The site on peptidyl-tRNA hydrolase poses a mixed chemical problem. Its helices present aliphatic and aromatic side chains interspersed with histidines, and a neighboring loop and strand offer polar backbone groups. A binder has to cover the nonpolar surface without leaving buried polar atoms unpaired.

Target sequence: MALKLYIAVLDEMPDFMVPTLVAHAVLAAHLQFVQDADAESYKNWLEHSFRKVVVKVNQKEFDKIAQLKCYLGHESTVLDAKKSCAVVFPISQDTIPNVLKFAKMWKPMLN

Starting design, a 67-residue minibinder: QNEYDKFVKDANDMLDKLFEKFRGIKGVSKEEAEKFVEEELKKSPKKFSKEQKKVIIIAAMIVFSNQ

The predicted pose of the binder on its target:
């Protein structure tokens, strides 16, 4: 089963800030994940699967996702710099928790 | 740590510029995103090491290649 990288953003985050928040979080997450004990799984995702999903979630969903193996990011100028982005370590669809499986996809380029 | 923080800031600045320059790019392949970023890194006045460039390229490929 292919691995996917889930990037969860609080639905309170203004849409125009999401690309910046995600890009910054992904850079930092990469630096963390390549040093992880399971960095081989991360590198396998990076080289072969490369599938990622950006989802918008409410605070309750975000709190559940934050308990997963992830990098937590924030934007210093929005939401009082609270953690607002979770980059989840690549996860198999066989083991994906429902909070990610059913999360609403963020689609910035609708026409 | 100071070097790490400086790189992260500089890399994030580069990613911000890439978003502004390539606004509206849809569905680019991993390879197309890589090529865009490599071209922009060549134009940058900031100097990144070879390993630092790889990190910026990877982050940009993840962000620019669509889901």
């Amino acid at each position: 089963m292919a691995l996917k990288l889930y990037i969860a953003v609080l639905d309170e985050m203004p849409d125009f800030m999401v690309p910046t928040l995600v890009a910054h979080a992904v850079l930092a997450a990469h630096l963390q994940f390549v040093q992880d004990a399971d960095a081989e799984s991360y590198k396998n995702w990076l080289e072969h699967s490369f599938r990622k999903v950006v989802v918008k979630v409410n605070q309750k969903e975000f709190d559940k996702i934050a308990q997963l193996k992830c990098y937590l990011g924030h934007e210093s100028t929005v939401l009082d710099a609270k953690k607002s982005c979770a980059v989840v370590f690549p996860i198999s669809q066989d083991t994906i928790p429902n909070v990610l499986k059913f999360a609403k996809m963020w689609k910035p380029m609708l026409n | 740590q100071n070097e790490y923080d400086k790189f992260v800031k500089d890399a994030n600045d580069m990613l911000d510029k890439l978003f502004e320059k390539f606004r509206g790019i849809k569905g680019v392949s991993k390879e197309e995103a890589e090529k865009f970023v490599e071209e922009e890194l060549k134009k940058s006045p900031k100097k990144f090491s070879k390993e630092q460039k790889k990190v910026i390229i990877i982050a940009a490929m993840i962000v620019f290649s669509n889901q």

Binder helix 1 lies along target P19, A23, H24, L27 and L31, while helix 3 reaches across target V26, H30, W45, L46 and F50. The binder's tail meets target K52. All structures and binding effects here are computed estimates that no experiment has tested. Each candidate is made from the template, meaning the best design so far, and every edit is in the binder.

## Candidate 1: L15K+F19Y+G24A

In helix 1, L15 touches target A23 and F19 touches target P19 and A23; loop residue G24 has no consistent contact. Here's what these edits do to the binder: they sharply lower predicted affinity. No reliable bound pose emerges. Placing a charged lysine against nonpolar surface is a plausible cause, though the edits are not separated here. The starting design remains the template.

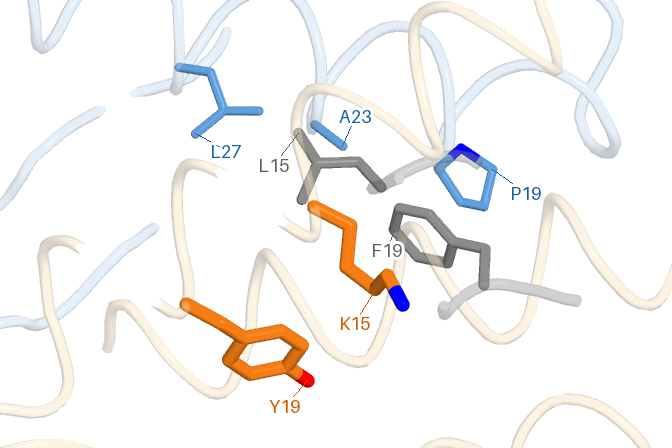
L15K and F19Y near target P19, A23 and L27, with old side chains in gray, new ones in orange and target residues in blue. Each close-up shows one of several predicted models, with close polar atoms joined by dashes; the text goes by what most predictions agree on, which may be fewer bonds.

## Candidate 2: I62G

I62, in helix 3, nestles among target V26, W45, L46 and F50. Introducing I62G greatly decreases modeled affinity. The binder no longer settles into a clear position, probably because glycine empties a hydrophobic pocket and also loosens the helix. I62 stays.

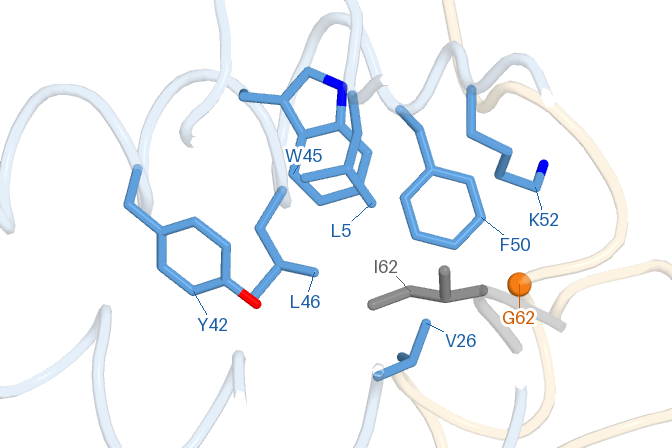
I62G overlaid on the template's pose, among target V26, W45, L46 and F50.

## Candidate 3: A11I

The methyl group of A11, in helix 1, rests against target L27. In this model, A11I appears to leave the binder far worse at binding. Its placement becomes uncertain, suggesting that a larger, β-branched side chain does not fit here despite being hydrophobic. The edit is dropped.

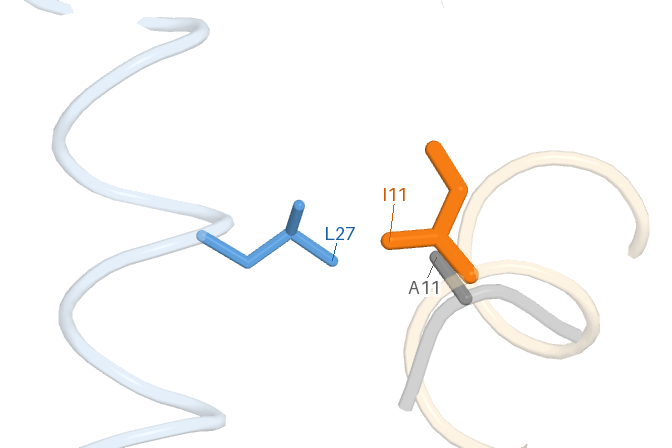
A11I superimposed on the template's pose beside target L27.

## Candidate 4: V55A

V55, in helix 3, contacts target H30 and L31. With V55A, the binder is predicted to bind more readily. A55 only grazes target L27, H30 and L31, and binder A11 loses its contact with target L27, so the contacts do not explain the gain. Alanine may relieve crowding, and it generally suits a helix better than valine. This candidate becomes the template.

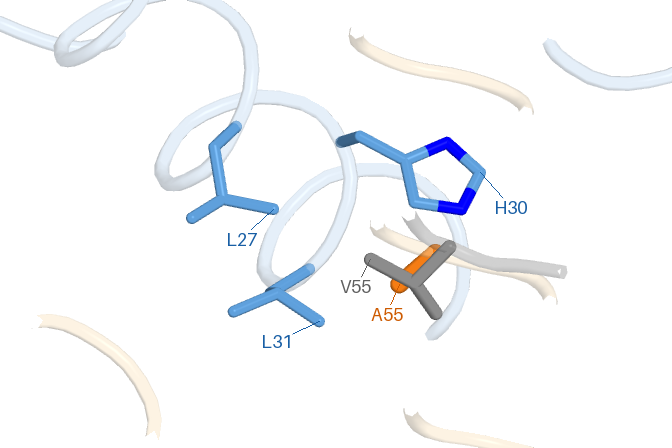
V55A beside target L27, H30 and L31.

## Candidate 5: N12S+F19Y+A59L

Helix 1 residues N12 and F19 touch target H24 and P19, respectively, and A59 in helix 3 touches target L27. Predicted affinity after these edits: greatly reduced. The model finds no convincing complex. Leucine may overfill the space at position 59, but either other edit could contribute. None is kept.

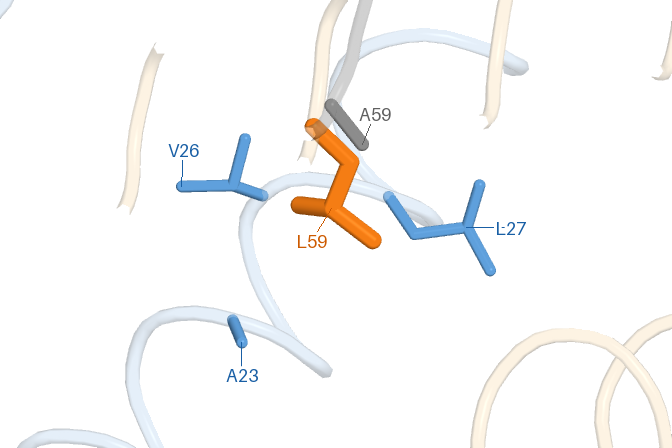
A59L, with the candidate laid onto the template's pose, near target A23, V26 and L27.

## Candidate 6: I58L

I58, in helix 3, lies against target H30 and L46. Introducing I58L lowers expected affinity by a wide margin. L58 contacts target V26, H30, W45 and F50, while binder F7, A59 and M61 pick up target L27, A23 and F50, respectively. However, binder I62 loses target W45 and L46, along with its backbone hydrogen bond to target K52. Moving the side chain's branch point seems to shift I62 out of its pocket, a cost the added contacts do not repay. I58 stays.

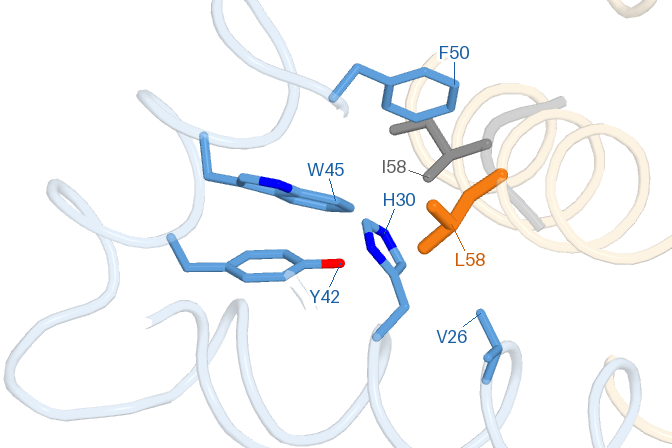
I58L near target V26, H30, W45 and F50, with the old binder laid onto the new pose.

## Candidate 7: N12G+D16N+G27L

In helix 1, N12 leans on target H24 and D16 hydrogen-bonds to it; loop residue G27 has no regular partner. Here's what this combination does in the model: it lowers affinity. G12 only brushes target H24 and L27, N16 switches its hydrogen bond to target T20, and the new leucine skims target M109 and L110. Binder M61 gains target F50, while binder L15 loses target L27. A weaker hold on the histidine, or glycine within a helix, may be responsible. The template stands.

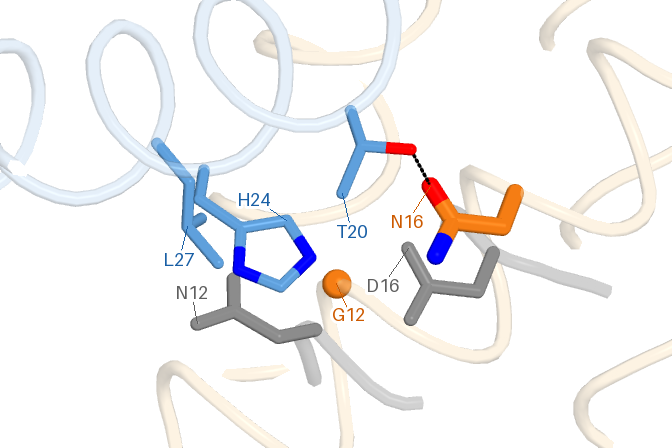
D16N and N12G near target T20, H24 and L27.

## Candidate 8: A59L

A59, the helix 3 residue facing target L27, now changes alone. Introducing A59L steeply decreases computed affinity. No dependable pose results, so this edit could by itself account for candidate 5. The helix probably runs too close to the target here to admit leucine. A59 stays.

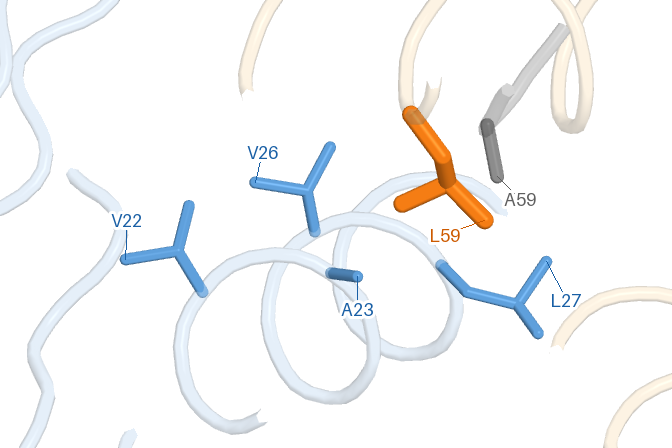
A59L among target V22, A23, V26 and L27.

## Candidate 9: N12Q+D16N+I62Y

N12 and D16 in helix 1 engage target H24. I62 in helix 3 contacts target V26, W45, L46 and F50 and makes a backbone hydrogen bond to target K52. In this model, the edits appear to leave the binder much worse at binding. The bound arrangement is unresolved. Tyrosine may be too large and polar for the pocket, although its effect is not isolated. All are discarded.

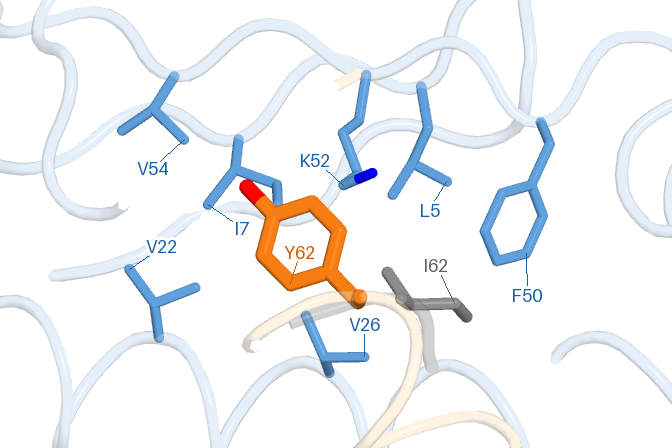
I62Y overlaid on the template's pose, near target L5, I7, V26, F50 and K52.

## Candidate 10: D16E+A55E+Q67L

D16 in helix 1 hydrogen-bonds to target H24, A55 in helix 3 grazes target L27, H30 and L31, and terminal Q67 rests on target F50 and K52. With these edits, the binder is expected to bind less readily. E16 keeps the bond to target H24, and E55 bonds to target H30 while touching target L31, but L67 has no lasting contact. Binder M61 gains target F50, and binder I62 trades its backbone bond to target K52 for packing. Losses near the tail may outweigh the new hydrogen bond. The template is unchanged.

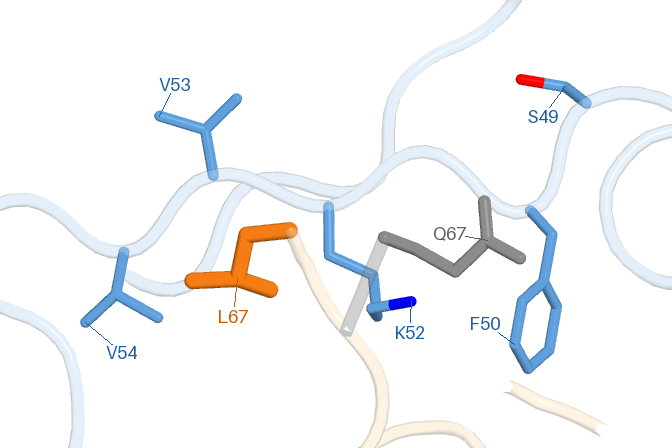
Q67L near target S49, F50 and K52.

## Candidate 11: F19L

The ring of F19, in helix 1, sits against target P19. Predicted affinity after F19L: greatly improved. L19 contacts target T20, binder A11 regains target L27, and binder A55 closes onto target L27 and L31. In exchange, binder Y4, I62 and V63 lose target L31, L46 and V26, respectively. The smaller hydrophobic side chain seems to let the helices seat more favorably. This candidate, carrying F19L+V55A, becomes the template.

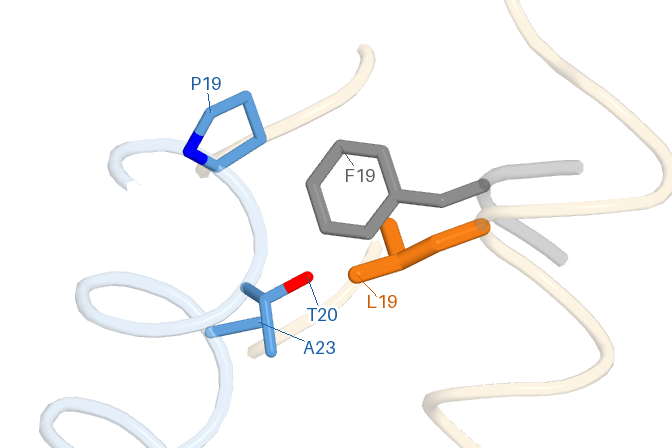
F19L beside target P19, T20 and A23.

## Candidate 12: E51I

E51, in helix 3, makes only glancing contact with target L31. Introducing E51I lowers modeled affinity. I51 finds no consistent partner, so the edit likely replaces a well-solvated, helix-friendly residue with exposed hydrophobic surface. E51 stays.

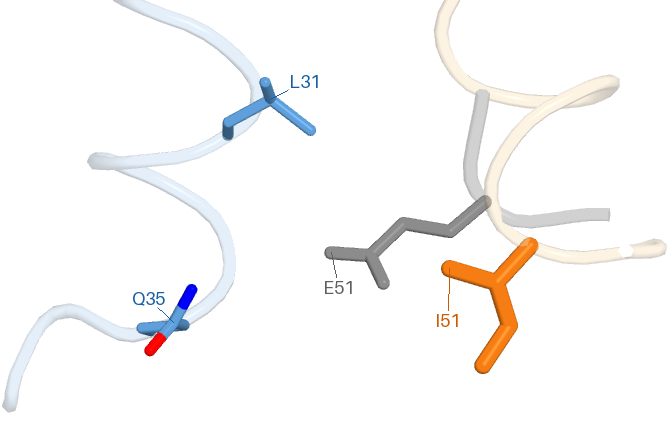
E51I near target L31 and Q35.

## Candidate 13: L15K

L15, in helix 1, spans target A23 and L27. Here's what L15K alone does to the binder: it drastically lowers predicted affinity. As with candidate 1, the model cannot place the binder reliably. Lysine would presumably have to shed water against a nonpolar patch that cannot compensate its charge. L15 stays.

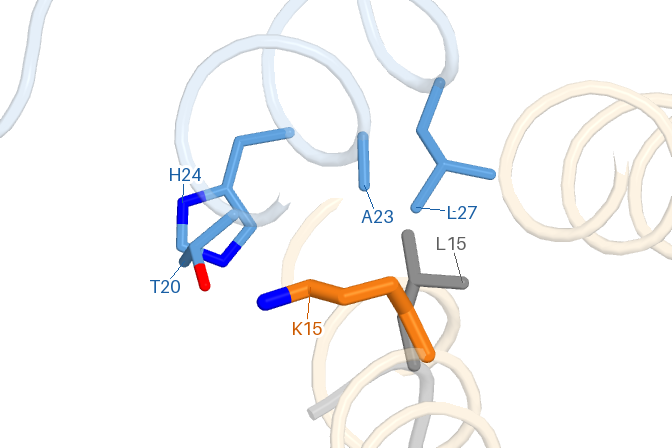
L15K near target T20, A23, H24 and L27.

## Candidate 14: V8A+A55S+V63T

V8 in helix 1 brushes target L27 and L31. In helix 3, A55 presses on that same pair, and V63 contacts target A23 and M109. Introducing these edits decreases computed affinity. A8 and S55 make only faint contacts, and T63 keeps target A23 but loses M109. Binder L19 gains target P19, but binder A11 loses target L27 and binder A59 loses target A23 and V26. Together, the edits probably leave this face too polar and loosely packed. None carries forward.

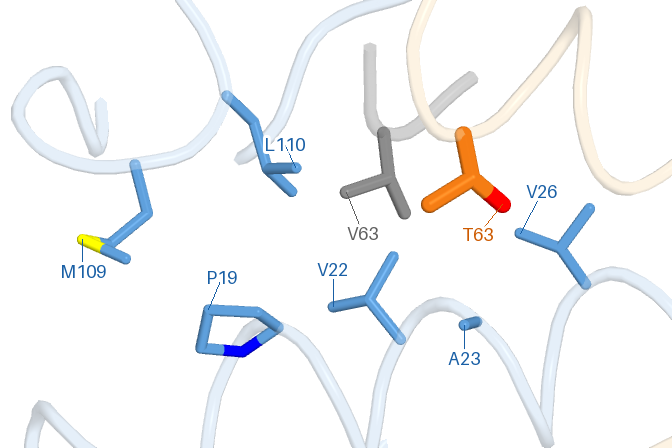
V63T among target V22, A23, V26 and M109.

## Candidate 15: E51Q

E51 sits at the edge of the interface in helix 3, just reaching target L31. In this model, E51Q appears to leave the binder about as good at binding as before. Q51 keeps the same light contact. Read alongside E51I, this suggests that polarity or helix compatibility matters more here than charge. The template keeps E51.

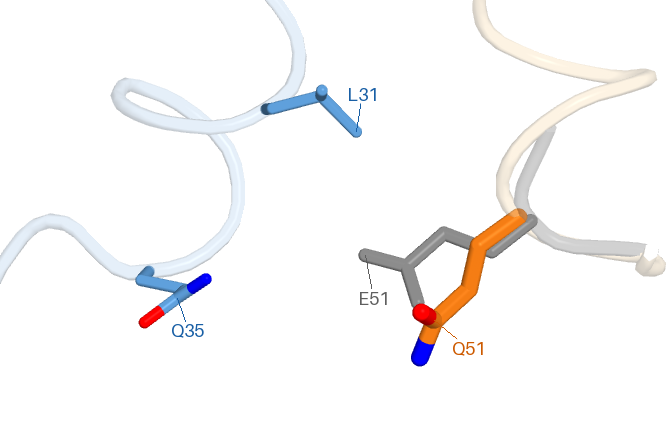
E51Q near target L31 and Q35.

## Candidate 16: V8E

V8, in helix 1, lightly touches target L27 and L31. With V8E, the binder is predicted to bind less readily. E8 lies against target A28, whose methyl group offers a carboxylate no polar partner, so the charge is probably poorly accommodated. V8 stays.

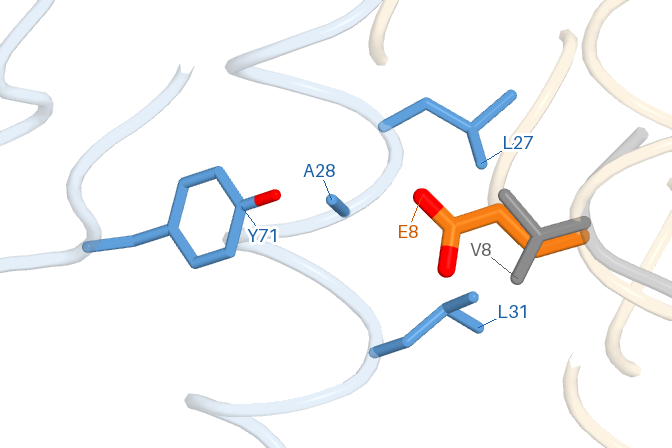
V8E beside target L27, A28 and L31.

## Candidate 17: K26Y+K54E+Q67N

Loop residue K26 has no stable contact, K54 in helix 3 skims target H30 and L46, and Q67 now only grazes target K52. Predicted affinity after these edits: improved. Y26 lies against target M109, and E54 against target H30. N67 touches target F50 and hydrogen-bonds to the backbone of target S49 and F50. Each edit plausibly secures part of the rim, but none can be credited separately. This candidate becomes the template.

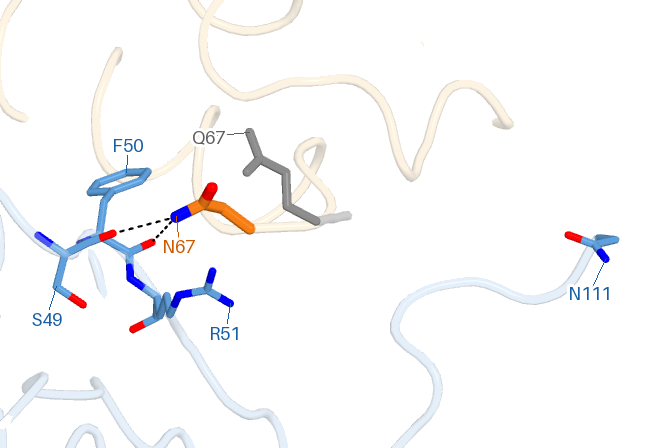
Q67N beside target S49, F50 and R51.

## Candidate 18: I58V

I58, in helix 3, bridges target H30 and L46. Introducing I58V lowers expected affinity. V58 retains target L46 but loses target H30, which binder A55 now contacts. Valine seems too short, and the earlier leucine result suggests that branching matters as well as reach. I58 stays.

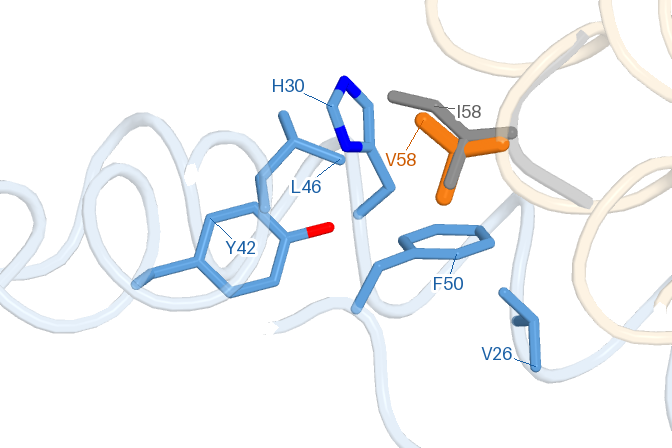
I58V among target V26, H30, L46 and F50.

## The resulting design

The best design overall is candidate 17, which carries F19L+K26Y+K54E+V55A+Q67N. It is predicted to bind far better than the starting design, and its interface is modeled with confidence.

Final sequence: QNEYDKFVKDANDMLDKLLEKFRGIYGVSKEEAEKFVEEELKKSPKKFSKEQKEAIIIAAMIVFSNN

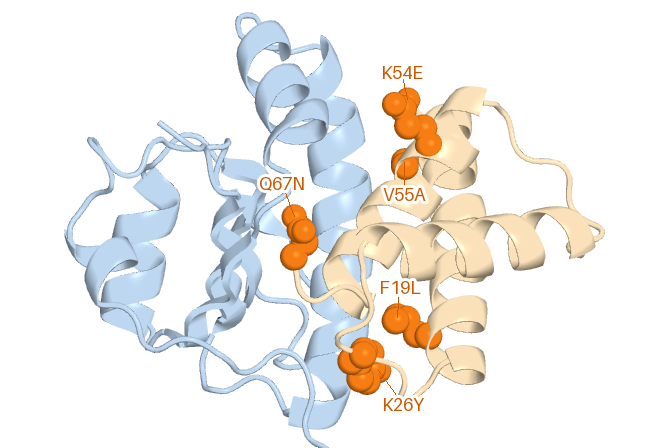
The whole final complex, with the target in pale blue, the binder in pale orange and side chains that differ from the start as orange spheres.

## What this target wants

The predictions favor a closely fitted aliphatic core. On binder helix 3, that means isoleucine at 58 against target H30 and L46, and isoleucine at 62 against target V26, W45 and F50. On helix 1, it means leucine at 15 over target A23 and L27, and leucine in preference to phenylalanine at 19, beside target P19 and T20. Around target L27, alanine is favored at binder positions 11, 55 and 59, where space appears tight.

Other preferences rest on combined edits and are less certain. The favored design keeps N12 and D16 at target H24, and V63 on the nonpolar patch of target V22, A23 and M109. At the rim, it sets Y26 against target M109, E54 against target H30, and N67 along the backbone of target S49 and F50.

The predictions disfavor lysine at binder position 15, glutamate at 8, extra bulk at 11 or 59, and removal of the side chain at 62. Peripheral position 51 accepts glutamate or glutamine but fares worse with isoleucine. Even conservative swaps at 58 reduce predicted affinity, so a core side chain needs a suitable shape as well as hydrophobic character.